# Editing a nanobody against a bacterial GNAT family protein

The target is a bacterial GNAT family protein: MLTLTPSTPQDLPHILAAEAADDTAPFILPWPREQHLAAMADPDCAHWAIRQADTGAWLGFVMLFGLNSPHRAIELRRIVCAQKGAGLGRAALQAVMAQAFGPLNAHRLWLDVKTNNARAYHLYRAVGFIEEGVLRDCLREGDGFASLRVMSLLERDPAAQPFRLSC

The starting nanobody, numbered sequentially along its chain, is: QVQLQESGGGLVQPGGSLRLSCIASGRTSDDYVYGWFRQVPGKERTFVSGITGDGDYTYYVNSVKGRFTISRDRAKNTVYLQMNSLKPEDTAVYYCAAKGPFGRYAYWGQGTQVTVSS

The predicted pose of the binder on its target:
Amino acid sequence: MLTLTPSTPQDLPHILAAEAADDTAPFILPWPREQHLAAMADPDCAHWAIRQADTGAWLGFVMLFGLNSPHRAIELRRIVCAQKGAGLGRAALQAVMAQAFGPLNAHRLWLDVKTNNARAYHLYRAVGFIEEGVLRDCLREGDGFASLRVMSLLERDPAAQPFRLSC
Amino acid sequence: QVQLQESGGGLVQPGGSLRLSCIASGRTSDDYVYGWFRQVPGKERTFVSGITGDGDYTYYVNSVKGRFTISRDRAKNTVYLQMNSLKPEDTAVYYCAAKGPFGRYAYWGQGTQVTVSS
Repeated sequence: MLTLTPSTPQDLPHILAAEAADDTAPFILPWPREQHLAAMADPDCAHWAIRQADTGAWLGFVMLFGLNSPHRAIELRRIVCAQKGAGLGRAALQAVMAQAFGPLNAHRLWLDVKTNNARAYHLYRAVGFIEEGVLRDCLREGDGFASLRVMSLLERDPAAQPFRLSC
Repeated sequence: QVQLQESGGGLVQPGGSLRLSCIASGRTSDDYVYGWFRQVPGKERTFVSGITGDGDYTYYVNSVKGRFTISRDRAKNTVYLQMNSLKPEDTAVYYCAAKGPFGRYAYWGQGTQVTVSS
């Protein structure tokens, strides 16, 4: 069982370590400490710790952007789990979907994922995200380029329906 | 929950200075991220500056960088906004706010008027 609670500066050692981990670093560009702190203060951003509900143990973090979008389109900018292979990613993603389509009142929850990140792609498909297309060579990486898949979930989609609360 | 009360607004000439205060009370006031917002009549509130509860990190929108300084006195549970080199466009009602559990600024004070005019 997971909860999402606001990240605090005390979470930074965990956040930075999780971004640097061998199973995360190939797929995301680590943010410096100050960028995470800026996101914690940004009114358009939710920066959450993923915690085990029973113990409060830190299990990872999530960032959403676009909380105040006039289009009700929220970006899942980053979701990083500290443990691999434990079903944690699915549970965390479902907790994010519950917040997005519930209290945050999203119409659209969207993300991008590197085309070489098959594990994340399959997870997003499994929870109901639909691929919209590929942004070709949109990122410079070292001497080359990477592409991103854009995926989304709408509030009307079957996978989002359980999280739409109406009193 | 945190309760917020602003003070320190007033009338000032262009180029002048004011210091706003926001007293925070309630449980775990150090756990919140605090911010200042401002609102011109007929327009949406806009973010001005933020500070982490421990006071170690501050954030400013570009239009106020170098002129405004946010700070926090943990002993007094008070967040400050020092406003220097004030311009007529800084005229607004200023609100102190704190982030709630859903990632939005959810706790608000009642506001204090700042007027910059000749």

Every structure here is computed rather than measured, and each change in binding is a prediction model's judgment of the interface.

## 1. Lys99→Arg

The binder edit Lys99→Arg, in CDR3, scored below the starting design. It kept the positive charge but replaced a compact ammonium tip with a broad guanidinium group. Neither version docked convincingly, so no contact could explain the drop, and the start remained the working design.

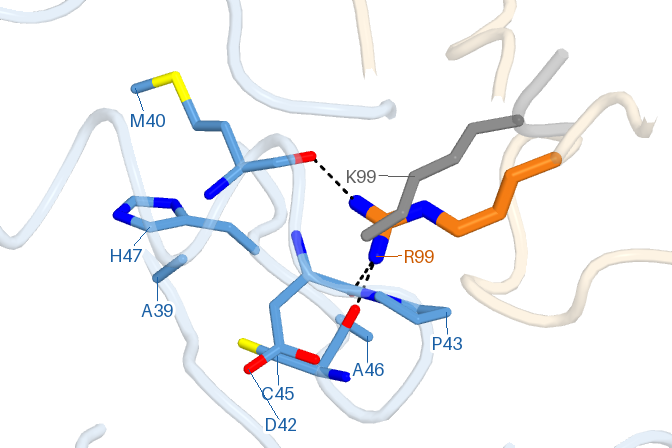
Lys99→Arg near target Met40, Asp42 and Cys45, with the old side chain gray, the new one orange and target residues blue. In every panel, a dashed line is a polar contact in that particular model; a bond that most other predictions lack is treated as absent in the text.

## 2. Gly100→Leu

Gly100→Leu was expected to be a weaker binder than the working design. Leucine added bulk to CDR3 and removed some of glycine's backbone freedom, while the binder's placement on the target stayed uncertain.

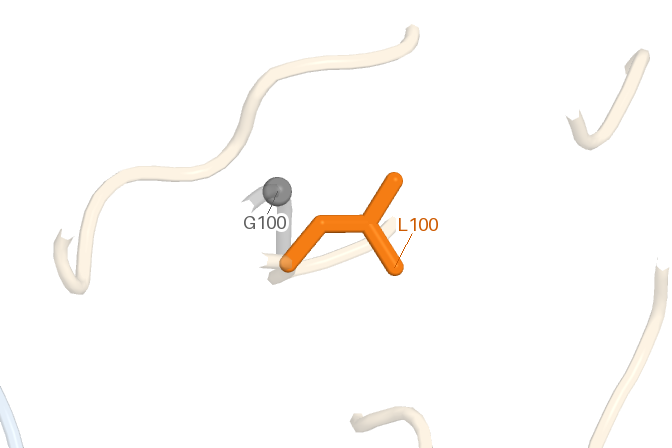
Gly100→Leu, with no target residue close enough to draw.

## 3. Gly103→Tyr

Gly103→Tyr, further along CDR3, scored below the working design. An aromatic ring can bury considerable surface when it finds a partner, but no reliable binding mode emerged to show one.

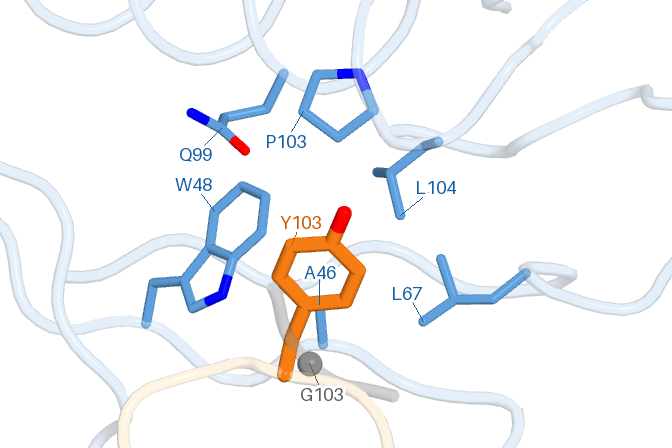
Gly103→Tyr near target Trp48, Leu67, Pro103 and Leu104.

## 4. Tyr105→Ile

With Tyr105→Ile, predicted binding weakened. This CDR3 position stayed hydrophobic but lost its flat ring and hydrogen-bonding hydroxyl. The docking was too uncertain to say which mattered.

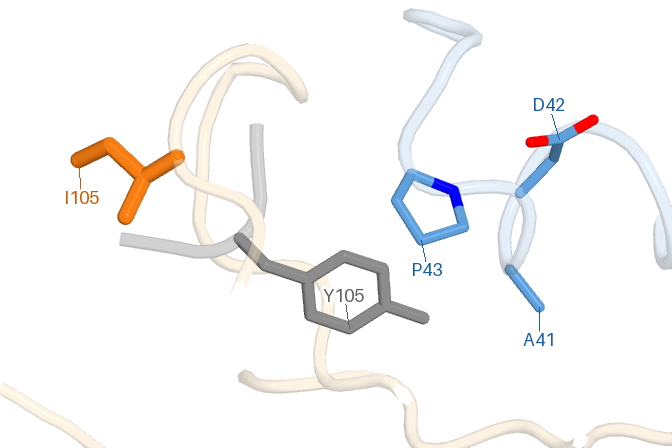
Tyr105→Ile near target Ala41, Asp42 and Pro43.

## 5. Gly100→Pro

Gly100→Pro scored below the working design, again without a dependable placement. Both leucine and proline restrict the backbone more than glycine does, so the loop may have needed flexibility here, or simply had no room for a side chain.

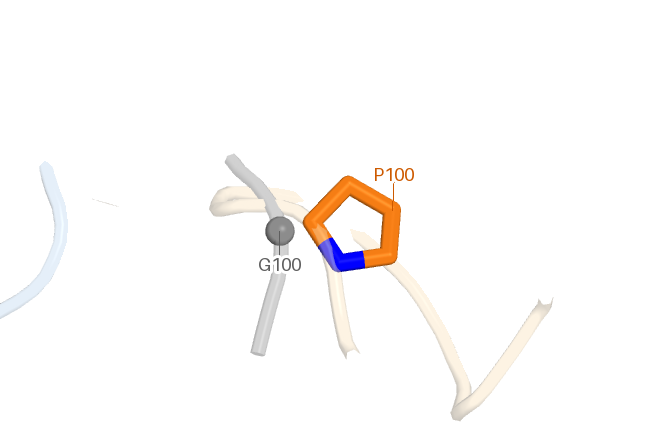
Gly100→Pro, with no target residue in drawing range.

## 6. Val33→Ile

Val33→Ile, in CDR1, scored about level with the working design. One extra carbon preserved the branched, hydrophobic character and left the docking unresolved. Valine was kept.

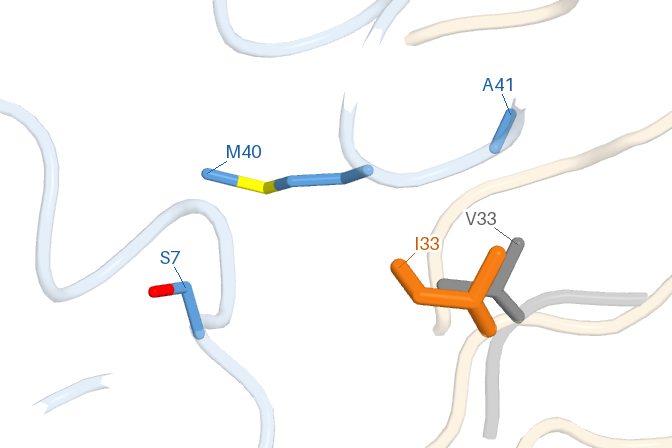
Val33→Ile near target Ser7, Met40 and Ala41.

## 7. Tyr57→Arg

The Tyr57→Arg variant was expected to bind more weakly than the working design. A CDR2 aromatic ring gave way to a flexible, charged chain, and neither version had contacts that could be trusted.

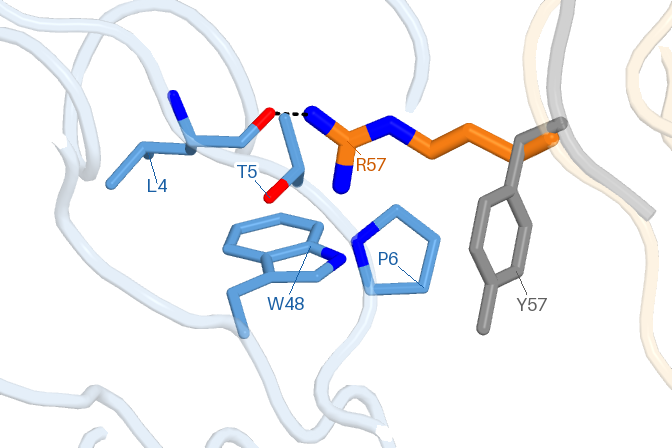
Tyr57→Arg near target Leu4, Thr5, Pro6 and Trp48, with the old binder laid onto the new pose.

## 8. Gly103→Leu

Gly103→Leu scored below the working design. Aromatic and aliphatic replacements had now both fared worse here, suggesting that CDR3 benefited from glycine's small size or flexibility. No settled complex was available to check this.

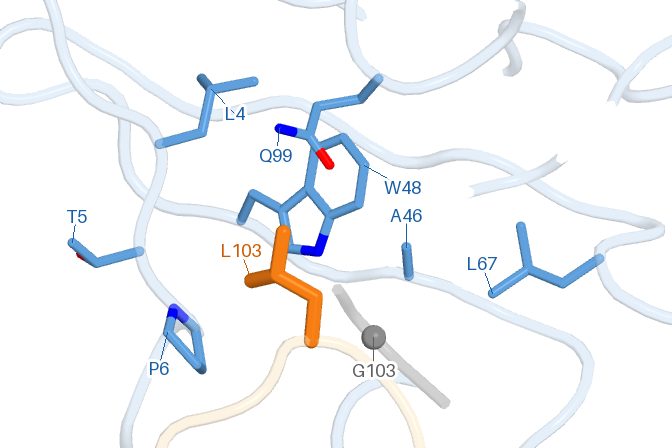
Gly103→Leu near target Pro6, Ala46, Trp48 and Leu67.

## 9. Tyr105→Lys

Tyr105→Lys gave a weaker predicted binder, still with no clear docking. Since neither isoleucine nor lysine could stand in for tyrosine, its ring or hydroxyl may have mattered.

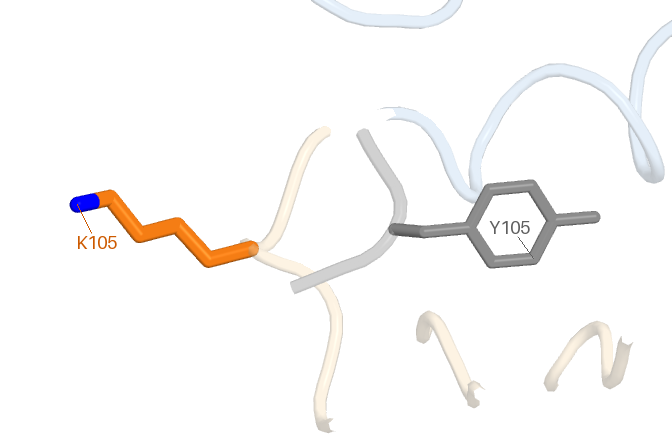
Tyr105→Lys, with the old binder laid onto the new pose and no target residue close enough to draw.

## 10. Tyr57→Ile

Tyr57→Ile scored below the working design, and the placement remained doubtful. Together with the arginine result, this hinted that neither charge nor hydrophobicity alone could replace the CDR2 tyrosine.

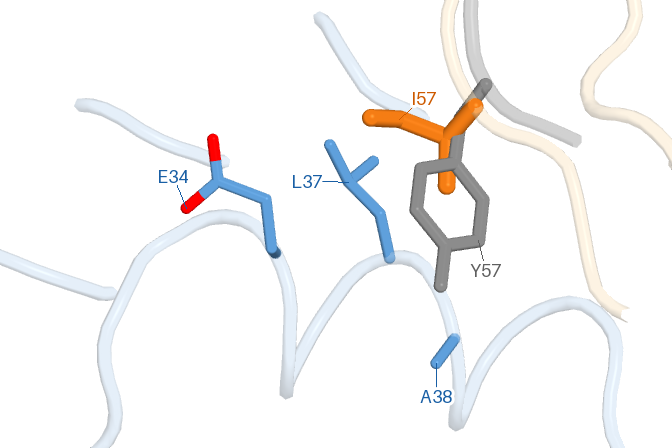
Tyr57→Ile near target Glu34, Leu37 and Ala38.

## 11. Ala106→Asp

Ala106→Asp scored far above the start and became the working design. The nanobody now had a credible position on the target, yet the new CDR3 aspartate made no consistent contact with it. Direct contacts therefore did not explain the gain. The carboxylate may have favored a useful loop shape, perhaps through nearby positive charges on the binder.

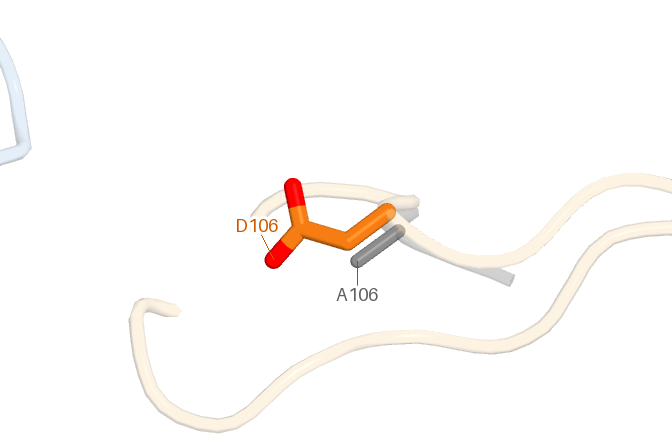
Ala106→Asp, with no target residue near enough to draw.

## 12. Pro101→Gly

Pro101→Gly scored below the new working design. Both residues only grazed target Pro6 and Trp48, but further along CDR3, binder Arg104 stopped resting against target Leu67. Proline's rigid ring probably helped hold the loop in shape, a role glycine would fill poorly. Proline stayed.

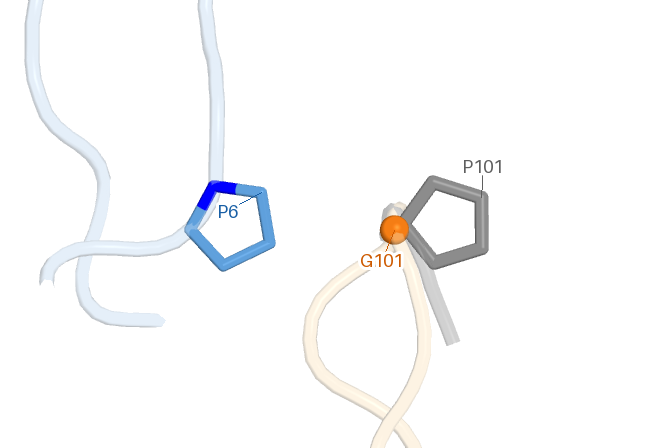
Pro101→Gly near target Pro6.

## 13. Lys99→Arg

Lys99→Arg, now alongside Asp106, was expected to be a much weaker binder than the working design. Lysine had hydrogen-bonded to the backbone of target Met40, Asp42 and Cys45, where a helix runs through a short loop into a strand. With arginine, the prediction no longer settled on a binding mode.

Lysine's ammonium group can donate hydrogen bonds in three directions, which suits a cluster of backbone carbonyls. Arginine's larger, planar tip probably could not match that geometry despite carrying the same charge.

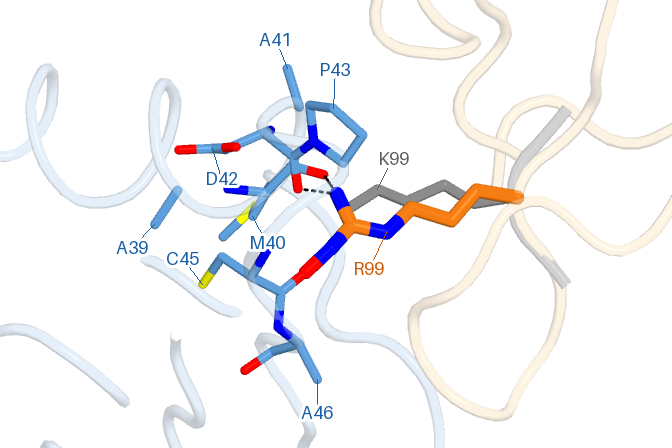
Lys99→Arg near target Met40, Ala41, Asp42 and Cys45.

## 14. Phe102→Ser

Phe102→Ser left predicted binding about unchanged and was not kept. The CDR3 phenylalanine had lain against target Gln99 and Pro103, whereas serine touched target Leu104. The backbone of binder Pro101 gained a hydrogen bond to target Trp48, while binder Arg104 lost its packing with target Leu67. These changes may have offset one another, or the large ring may have offered little net benefit.

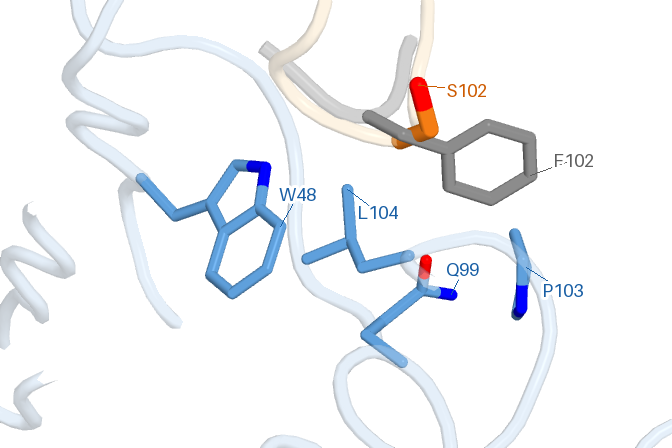
Phe102→Ser near target Trp48, Gln99, Pro103 and Leu104.

## 15. Thr52→Ser

Thr52→Ser scored above the working design and was carried forward with Asp106. Threonine had pressed against target Pro9, which the smaller serine only brushed. Less contact did not by itself explain a better result. Removing the methyl group may have eased crowding and let CDR2 sit more comfortably against this helical part of the target.

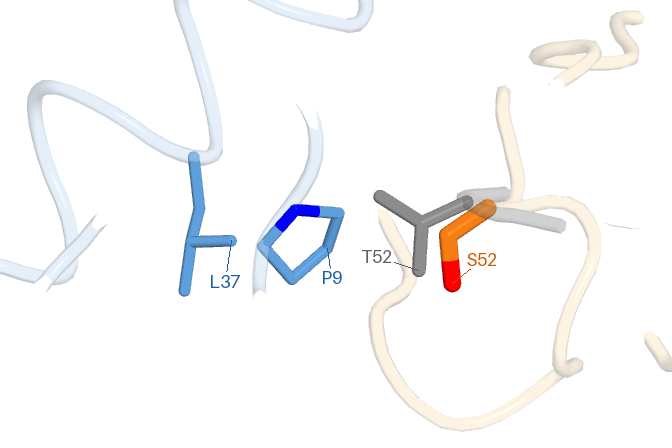
Thr52→Ser near target Pro9 and Leu37.

## 16. Phe102→Leu

Phe102→Leu was expected to be a much stronger binder, and it joined Ser52 and Asp106 in the working design. Phenylalanine had contacted target Gln99, Pro103 and Leu104. Leucine kept the packing with Pro103 and formed a hydrogen bond from its own backbone to target Trp48.

Elsewhere, binder Asp31 gained contact with target Thr8, and binder Tyr105 with target Ala41. Binder Arg104 gave up hydrogen bonds to the backbone of target Leu67 and Leu104. The smaller hydrophobic side chain seemed to let the whole binder seat better, outweighing those losses.

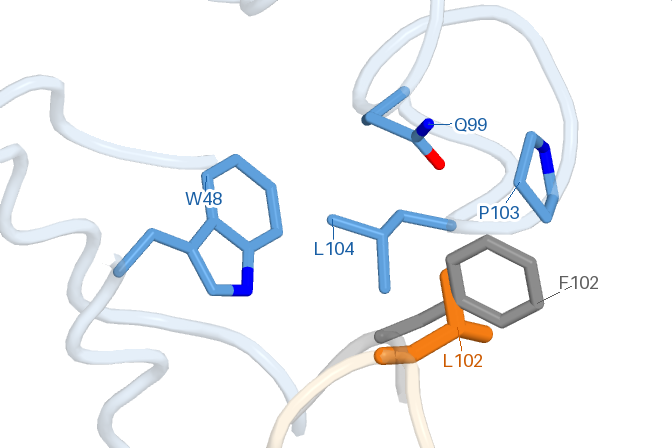
Phe102→Leu near target Trp48, Gln99, Pro103 and Leu104.

## 17. Leu102→Ser

Leu102→Ser scored far below the working design, so leucine stayed. The hydrogen bond to target Trp48 and the packing with target Pro103 disappeared, leaving serine only glancing contacts with target Ala46, Trp48 and Leu104. Binder Asp31 lost its packing with target Thr8, and binder Lys99 and Tyr105 lost theirs with target Ala41.

Serine had earlier tied with phenylalanine, and leucine had now beaten both. A reasonable inference was that the site preferred an intermediate hydrophobic shape, with phenylalanine too bulky and serine too small and polar.

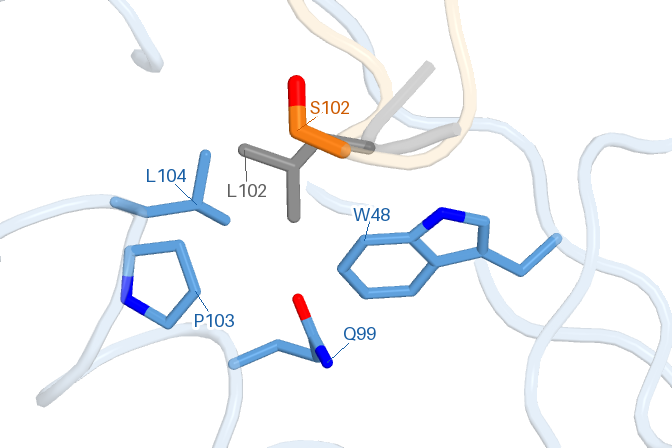
Leu102→Ser near target Trp48, Gln99, Pro103 and Leu104.

## What this target wants from a binder

The best design carried Thr52→Ser + Phe102→Leu + Ala106→Asp. It scored far above the start and had a confidently predicted interface.

Its sequence is: QVQLQESGGGLVQPGGSLRLSCIASGRTSDDYVYGWFRQVPGKERTFVSGISGDGDYTYYVNSVKGRFTISRDRAKNTVYLQMNSLKPEDTAVYYCAAKGPLGRYDYWGQGTQVTVSS

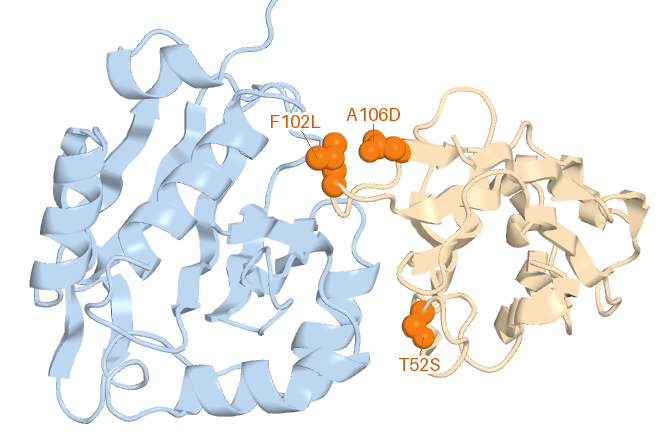
The final complex, with the target pale blue, the binder pale orange and side chains that differ from the start as orange spheres.

The predicted interface centered on the target stretch from Met40 to Cys45. Binder Lys99 hydrogen-bonded to three backbone positions there and packed against Ala41. Binder Tyr105 hydrogen-bonded to the Ala41 backbone and lay against Ala41 and Pro43. The binder's Val33 also met Ala41, its framework Phe37 met Pro43, and its framework Phe47 met both. The predictions favor lysine at 99, with nonpolar and aromatic side chains covering this patch.

On one flank, binder Tyr57 covered target Pro9 and Leu37, and binder Tyr59 met target Ala38. Binder Asp54 hydrogen-bonded to target Gln10, and binder Asp31 touched target Thr8. On the other, binder Leu102 engaged target Trp48 and Pro103, while binder Arg104 rested on target Leu67 and Leu104. Of these positions, only 57 and 102 were varied.

The predictions also favor a medium-sized hydrophobic residue at binder position 102, a small serine at 52, and proline at 101 and aspartate at 106, which both probably shape the loop. They argue most strongly against arginine at 99 and against swapping Leu102 for serine or phenylalanine. They also discourage replacing binder Gly100, Gly103, Tyr57 or Tyr105, though that evidence is less certain because it came before the binder had a reliable placement.